# Reshaping a minibinder for an alpha/beta hydrolase

Our target is an alpha/beta hydrolase family protein from Gammaproteobacteria.

Target sequence: MATVVLVHGLWMPGRDMALLARRLRRAGYHPEIFRYPTTRAPASAHGAELAGFVTRLPAGEVHLVGHSLGGLVIRHALNRGIDRGIDRPGRVVTLGTPHRGSSVACALAGRRTTRWLLGRAWEDGLDGDLPPWTGDRELGTIAGTRPHGVGQFFGSLERPHDGTVAVAETRLPGVPHATVTASHMGLLFHREAARLTATFLATGAFGEQPA

Starting binder: DEEREIMKETIDWMMKTAPRLGERFEKRSGGSSHHHHHFKDFMPSMEDALKALNSDDYSKVISLLDSLEDSADDFSRSFVEFFRDLYEEFKELD

Here is the predicted structure of the unmutated complex.
């Protein structure tokens, strides 16, 4: 039974991923939720801790699934910089992760009245300061297209978007991509997003089946 | 079942957390007393919608969300839409 490490987004305690974890368990995985204090350090520091967490798991395949900021934390955990990174086979899925930086986060960071909401979380990821994706693992990105949420008040979002992150912000060249009709938080509860996640973890593709 | 209970707990947590962020945002943005007034008056009705959901009174949830959406200012409307998005996912559970 392959392990799937779930990495939550900004301001979340990890319980926001409980439904997705339950659905992945039913799909035959062993889910583990990695919890971290999202605003207290840059995404790079959380990535180092995630790599340590994965190293301590039982030997075997380890998949990674990130929501929003959590996907950027995963990218740092896989990066070969100063830290060793993750040396385990497995696939990666990100849900609503702004791989190219978050225009909403930049708007919040640029205003004194809202900068405190991010703390240090905007550094090394949400600000767009990430190294190129090197392709060490198969990565699939899932974006939401339901354009409702509080993020719209803090910045102009290119359509389509999930109310917080634009679909364009979630894309990486040459990386499989899927969309579902969900808001940013709705991605975690969306049945099709969970099915696409499990399919990608199993096959390396999102696949489509006739109705 | 178990998925429905997980979803209810998640919605409850989110509805209790998100408005607190909104109140802090209004404070730090130098919002007018009118904007503080809207948010404060809005929250008791959102709590009623959450109570109706926790009691499986879905017709009441829909009625409350529709009423709140019709009367909410732009900022408060974002929270109504957030709840509605979560509710739509909830009602699709088997």
């Amino acid at each position: 039974m392959a392990t799937v490490v779930l990495v939550h987004g900004l301001w979340m305690p990890g319980r926001d991923m409980a439904l997705l974890a339950r659905r992945l368990r039913r799909a035959g995985y062993h889910p583990e939720i990695f919890r971290y204090p999202t605003t207290r350090a840059p995404a790079s520091a959380h990535g180092a801790e995630l790599a340590g967490f994965v190293t301590r798991l039982p030997a075997g395949e380890v998949h990674l699934v990130g929501h929003s900021l959590g996907g950027l934390v995963i990218r740092h955990a896989l990066n070969r910089g100063i830290d060793r990174g993750i040396d385990r086979p497995g696939r990666v899925v990100t849900l609503g992760t702004p791989h190219r930086g978050s225009s909403v986060a930049c708007a919040l960071a640029g205003r004194r009245t809202t900068r405190w909401l991010l703390g240090r979380a905007w550094e090394d990821g949400l600000d767009g300061d990430l190294p190129p994706w090197t392709g060490d693992r198969e990565l699939g990105t899932i974006a939401g297209t339901r354009p409702h949420g509080v993020g719209q008040f803090f910045g102009s979002l290119e359509r389509p978007h999930d109310g917080t992150v634009a679909v364009a912000e979630t894309r990486l060249p040459g990386v499989p991509h899927a969309t579902v009709t969900a808001s940013h938080m709705g991605l975690l509860f969306h049945r099709e997003a969970a099915r696409l996640t499990a399919t990608f973890l199993a096959t390396g593709a999102f696949g489509e089946q006739p109705a | 079942d178990e998925e429905r209970e997980i979803m209810k707990e998640t919605i409850d947590w989110m509805m209790k957390t998100a408005p607190r962020l909104g109140e802090r945002f209004e404070k730090r943005s130098g919002g007018s007393s009118h904007h503080h007034h809207h948010f404060k008056d809005f929250m008791p009705s959102m709590e009623d919608a959450l109570k109706a959901l926790n009691s499986d009174d879905y017709s009441k949830v829909i009625s409350l969300l529709d009423s709140l959406e019709d009367s909410a200012d732009d900022f408060s409307r974002s929270f109504v839409e957030f709840f509605r998005d979560l509710y739509e996912e909830f009602k699709e559970l088997d």

Every structure and every change in binding that follows is a computer prediction, with nothing measured at the bench.

## 1. R28F

We begin on the binder's helix 1, where R28 rests against the target's W116, and swap it for phenylalanine. The model suggests that R28F leaves affinity about where it was.

The ring settles on target T113 instead, while binder F25 loses touch with target T114. It looks like an even trade, so the starting design remains our parent, the best so far and the base for the next mutation.

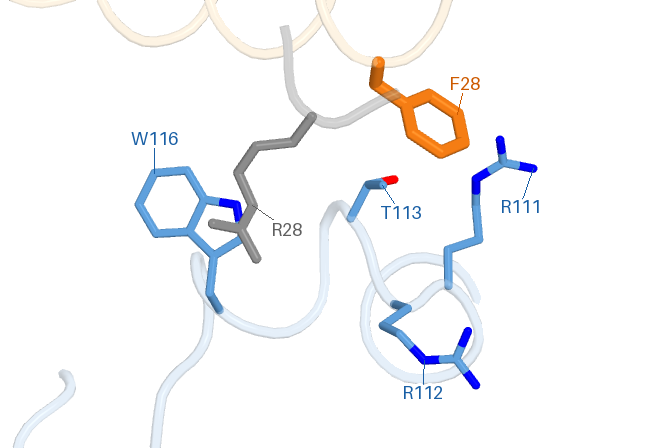
R28F near target T113 and W116, with the old side chain gray, the new one orange and target residues blue. Each close-up shows one of several predicted models, with close polar atoms joined by dashes; the text follows the consensus of the predictions, so the two can differ.

## 2. F82M

Over on helix 4, binder F82 lies against target M185, and here it becomes methionine. In the prediction, F82M outperforms the parent, so we carry it forward.

Yet M82 only grazes target G149. Elsewhere, binder T10 reaches target D16, and binder D85 gives up its hydrogen bond to target S183. Perhaps a flexible chain lets the helices seat better than a rigid ring does, but the contacts offer no clear explanation.

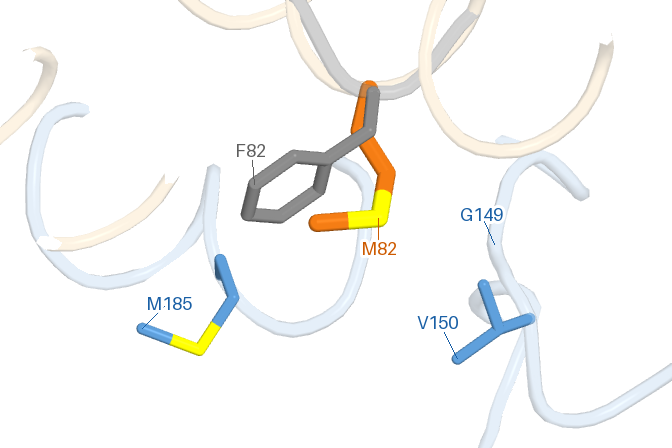
F82M beside target G149, V150 and M185.

## 3. R24Y

Back on helix 1, binder R24 also leans on target W116. What happens with tyrosine there? Introduced into this binder, R24Y is a roughly neutral change for predicted binding.

The tyrosine finds no lasting partner, and binder T10 slips off target D16. I infer that the arginine's contact contributes little. We keep the parent.

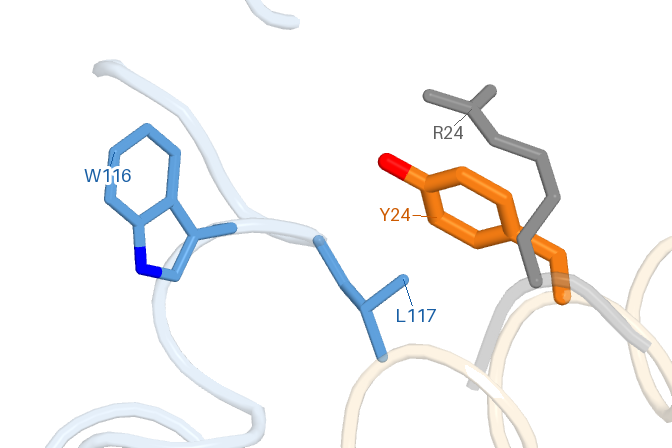
R24Y with target W116 and L117.

## 4. L93W

Near the binder's tail, loop residue L93 just brushes target R23 and R191. This step makes it tryptophan. The binder bearing L93W is predicted to stick to the target worse than the parent.

The model cannot place this variant with confidence, so we have no trustworthy new contacts to read. The bulky ring may be hard to accommodate, though that is a guess. Leucine stays.

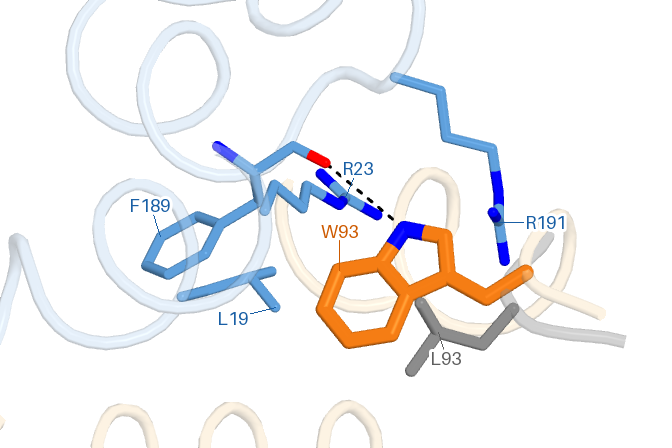
L93W with target L19, R23, F189 and R191.

## 5. E92D

Next door, on helix 4, binder E92 makes a backbone hydrogen bond to target R191. Aspartate keeps the charge and shortens the side chain. The model suggests that E92D leaves affinity essentially unchanged.

D92 has no stable contact with the target, which hints that this hydrogen bond is dispensable. We continue with E92.

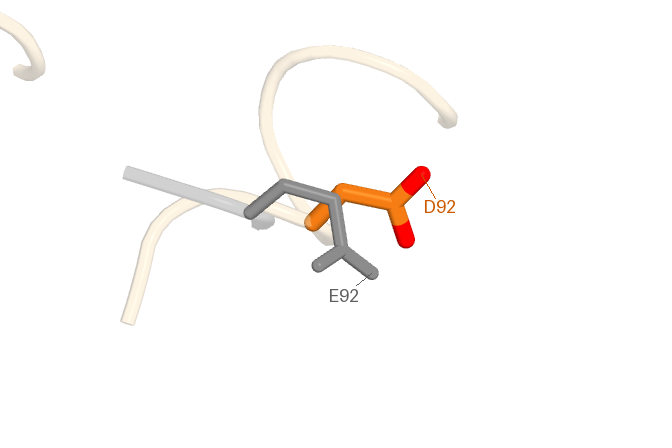
A close view of E92D on the binder.

## 6. T10Q and D85E

Now two mutations arrive together, T10Q on helix 1 and D85E on helix 4. Binder T10 touches target D16 and F189. Binder D85 sits against target R146 and H148, with a salt bridge to the first and a hydrogen bond to the second. Set against the parent, the pair comes out ahead in the prediction, and we keep both.

Q10 hydrogen-bonds to the backbone of target R15 and D16 while still touching F189. E85 lies along target R146, A182 and S183, hydrogen-bonding to both the backbone and the side chain of that serine. Binder R24 leaves target W116. Both new side chains are longer, which plausibly brings these polar groups within reach, but we cannot divide the credit.

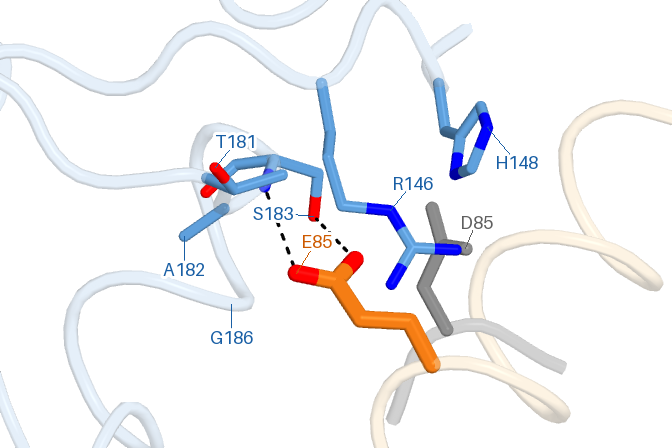
D85E among target R146, H148, A182 and S183.

## 7. D1W, Q10H and R28I

This step combines D1W, at the binder's tip where it has no regular target partner, with Q10H and R28I. Q10 holds the backbone bonds we just saw, and R28 lies on target W116. Together, these mutations are a setback for predicted binding, and we drop them.

W1 remains unengaged, I28 meets target R111, T114 and F154, and binder R24 returns to target W116. H10 touches target D16 and F189 without the hydrogen bonds. Binder M14 also loses target M185 and F189, and binder E3 loses its salt bridge to target R23. Position 10 is a suspect, but any of the three could be responsible.

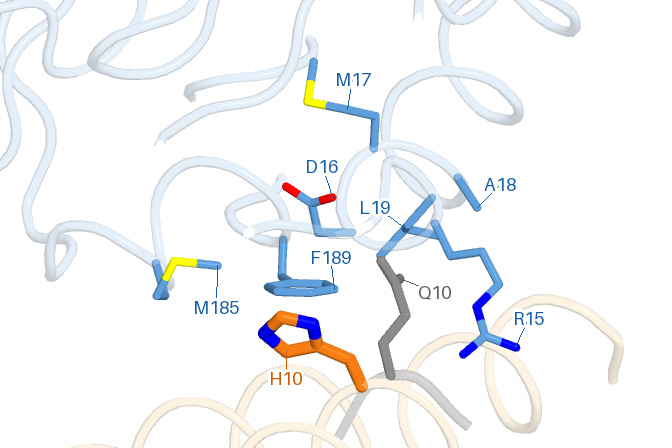
Q10H near target R15, D16, M185 and F189.

## 8. Q10F

Here binder Q10, which links the target's R15 and D16 backbone to F189, changes alone to phenylalanine. The binder bearing Q10F is expected to hold the target less well than the parent, so glutamine stays.

F10 contacts target D16, M185 and F189, but its ring cannot make those hydrogen bonds. As in the histidine variant, binder M14 loses target M185 and F189. My reading is that a ring here both sacrifices the polar anchor and displaces a useful neighbor.

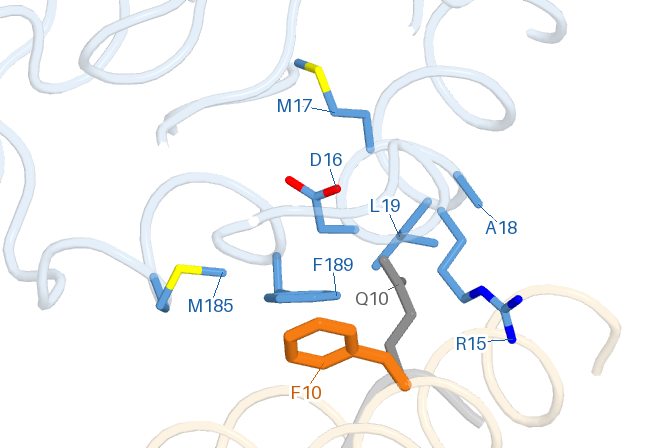
Q10F near target R15, D16, M185 and F189.

## 9. E9Q

One position earlier on helix 1, binder E9 has no consistent contact with the target. Glutamine removes its charge. According to the model, E9Q leaves affinity much as it was.

Q9 is equally unengaged, so this charge probably matters little to the interface. The parent stands.

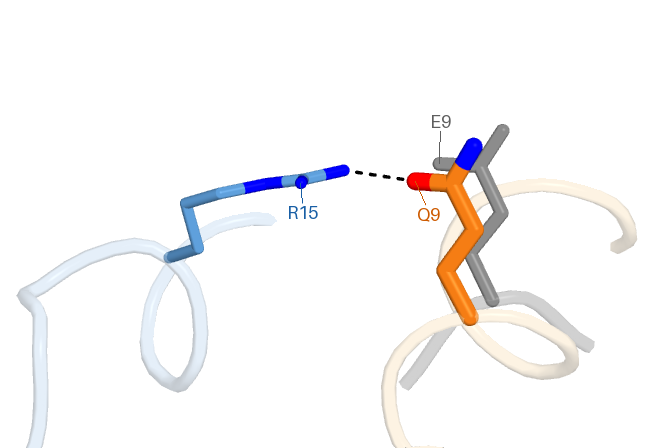
E9Q with target R15.

## 10. F75L

On helix 4, binder F75 nestles against the hydrophobic target residues V150 and F153. It now becomes leucine. In the computed comparison, F75L underperforms the parent, and we retain phenylalanine.

Leucine still touches both residues. The losses appear elsewhere: binder M14, F25 and E89 lose target M185, L117 and H190, respectively. The mutation may shift how the whole binder sits, since the local contacts do not account for the result.

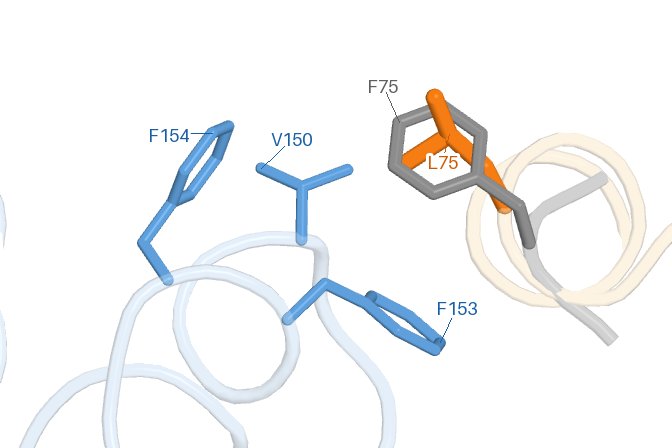
F75L beside target V150, F153 and F154.

## 11. E89M

Farther along helix 4, binder E89 lies on target F189 and H190 and hydrogen-bonds to the backbone of R191. Methionine takes its place. Introduced here, E89M is an improvement for modelled binding, and it joins the parent.

M89 gives up the hydrogen bond, keeps target F189 and H190, and adds A182 and G186. This patch is largely nonpolar, so it likely suits a flexible hydrophobic chain better than a carboxylate, which pays a price for shedding water.

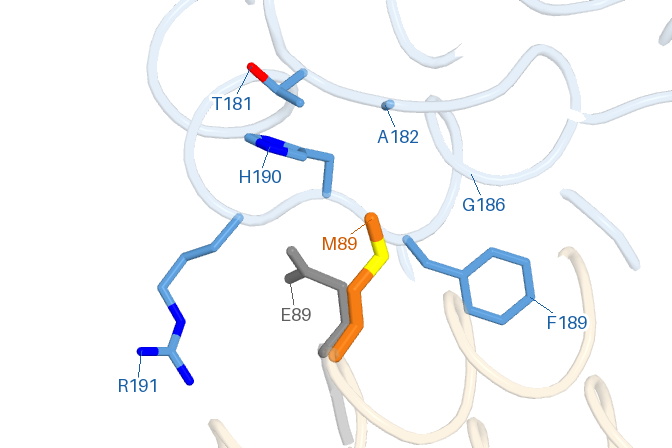
E89M among target A182, G186, F189, H190 and R191.

## 12. E9V and F75I

We revisit two binder positions with E9V and F75I. E9 still has no regular partner, while F75 now touches target V150, F153 and F154. The binder bearing both mutations is predicted to stick about as well as the parent, and neither is kept.

V9 stays unengaged, I75 retains only target F153, and binder E92 loses its backbone bond to target R191. Why isoleucine is tolerated where leucine is not is unclear from the contacts, and valine could be compensating. So we cannot call the ring at 75 essential.

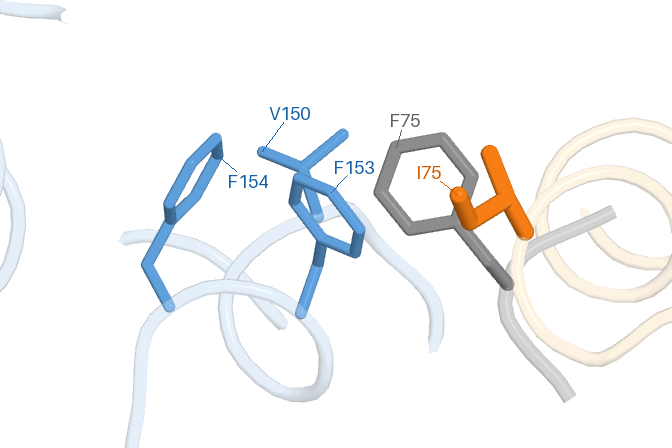
F75I beside target V150, F153 and F154.

## 13. F42L

Now we move to helix 2, where binder F42, which makes no sustained contact with the target, becomes leucine. The model suggests that F42L leaves affinity lower than before, so F42 stays.

L42 does not engage the target either. Binder E3 gains packing against target R23, but binder M14, L21 and F25 lose target D16, W11 and L117, respectively. Those losses all fall on helix 1, suggesting that F42 helps position it from within the binder's fold.

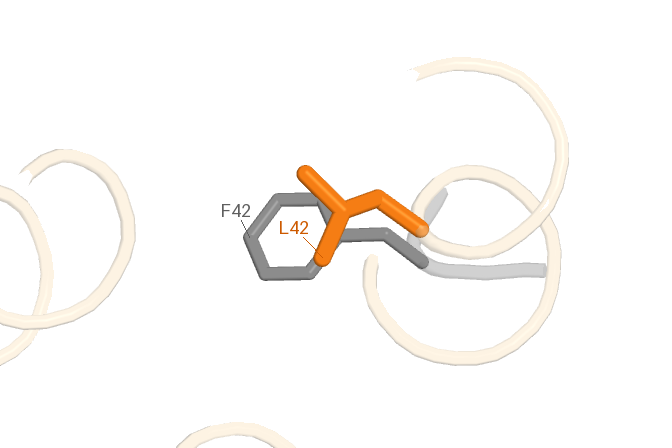
A close view of F42L on the binder.

## 14. E3D, R28F and E81L

This step brings E3D and R28F on helix 1 and E81L on helix 4. Binder E3 touches target L19 and forms salt bridges with R23 and R26. Binder R28 rests on target W116, and binder E81 lies against target H148 and hydrogen-bonds to it. The set is predicted to outperform the parent, and all three go forward.

D3 keeps target L19 and R26 but pairs with R22 in place of R23. F28 sits on target T113 with a backbone hydrogen bond, and L81 keeps the packing against target H148. Binder E26 gains target F154, binder S29 makes a backbone bond to target R111, and binder I6 loses target L19. A closer fit along the target's R111 to T113 loop may help. But R28F alone is neutral in step 1, on an earlier parent, so no single mutation earns the credit.

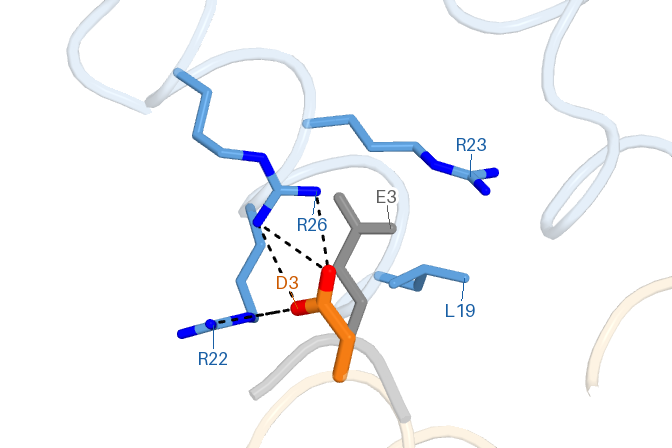
E3D facing target L19, R22, R23 and R26.

## 15. F28H

Binder F28, with its packing and backbone bond at target T113, now becomes histidine. For predicted binding, F28H is close to neutral, and the parent keeps phenylalanine.

H28 still touches target T113 but loses the bond. Binder F25, E26 and S29 lose their links to target W11, F154 and R111, respectively, while binder R24 regains target W116. This end of helix 1 seems to have several comparable ways to sit.

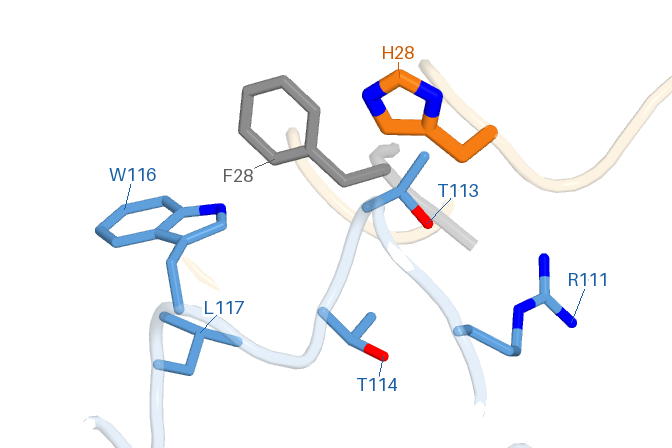
F28H near target R111, T113 and W116.

## What this target wants

The best design overall comes from step 14. It carries E3D, T10Q, R28F, E81L, F82M, D85E and E89M, and is predicted to bind far better than the start, with a confidently modelled interface.

Final binder: DEDREIMKEQIDWMMKTAPRLGERFEKFSGGSSHHHHHFKDFMPSMEDALKALNSDDYSKVISLLDSLEDSADDFSRSFVLMFRELYEMFKELD

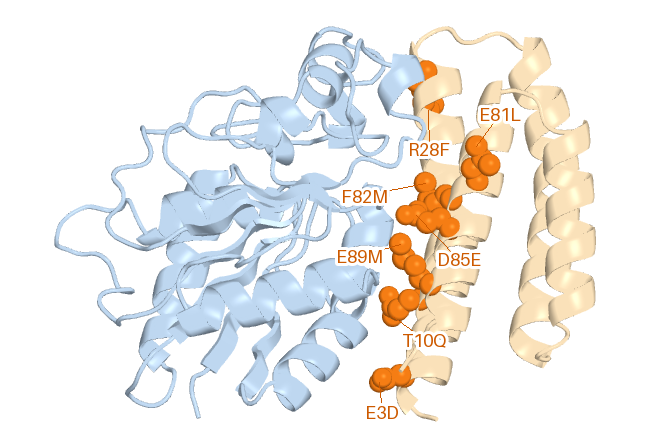
The whole final complex, with the target pale blue, the binder pale orange and side chains that differ from the start as orange spheres.

The predictions favor a binder that presents helices 1 and 4 and surrounds target F189 with hydrophobic side chains at 7, 14, 86 and 89. Binder F25 and F75 cover further nonpolar surface around target F154. The clearest single preferences are methionine over glutamate at 89 and over phenylalanine at 82.

They also favor polar side chains that reach the target's backbone, glutamine at 10 and glutamate at 85, although the latter is tested only in company. An acidic residue at 3 complements the target's arginine-rich helix. Binder positions 9, 24, 28 and 92 look tolerant of the single mutations tried.

And they disfavor rings at 10, tryptophan at 93, and leucine in place of phenylalanine at 75 or at 42, a position that appears to support the interface without touching the target.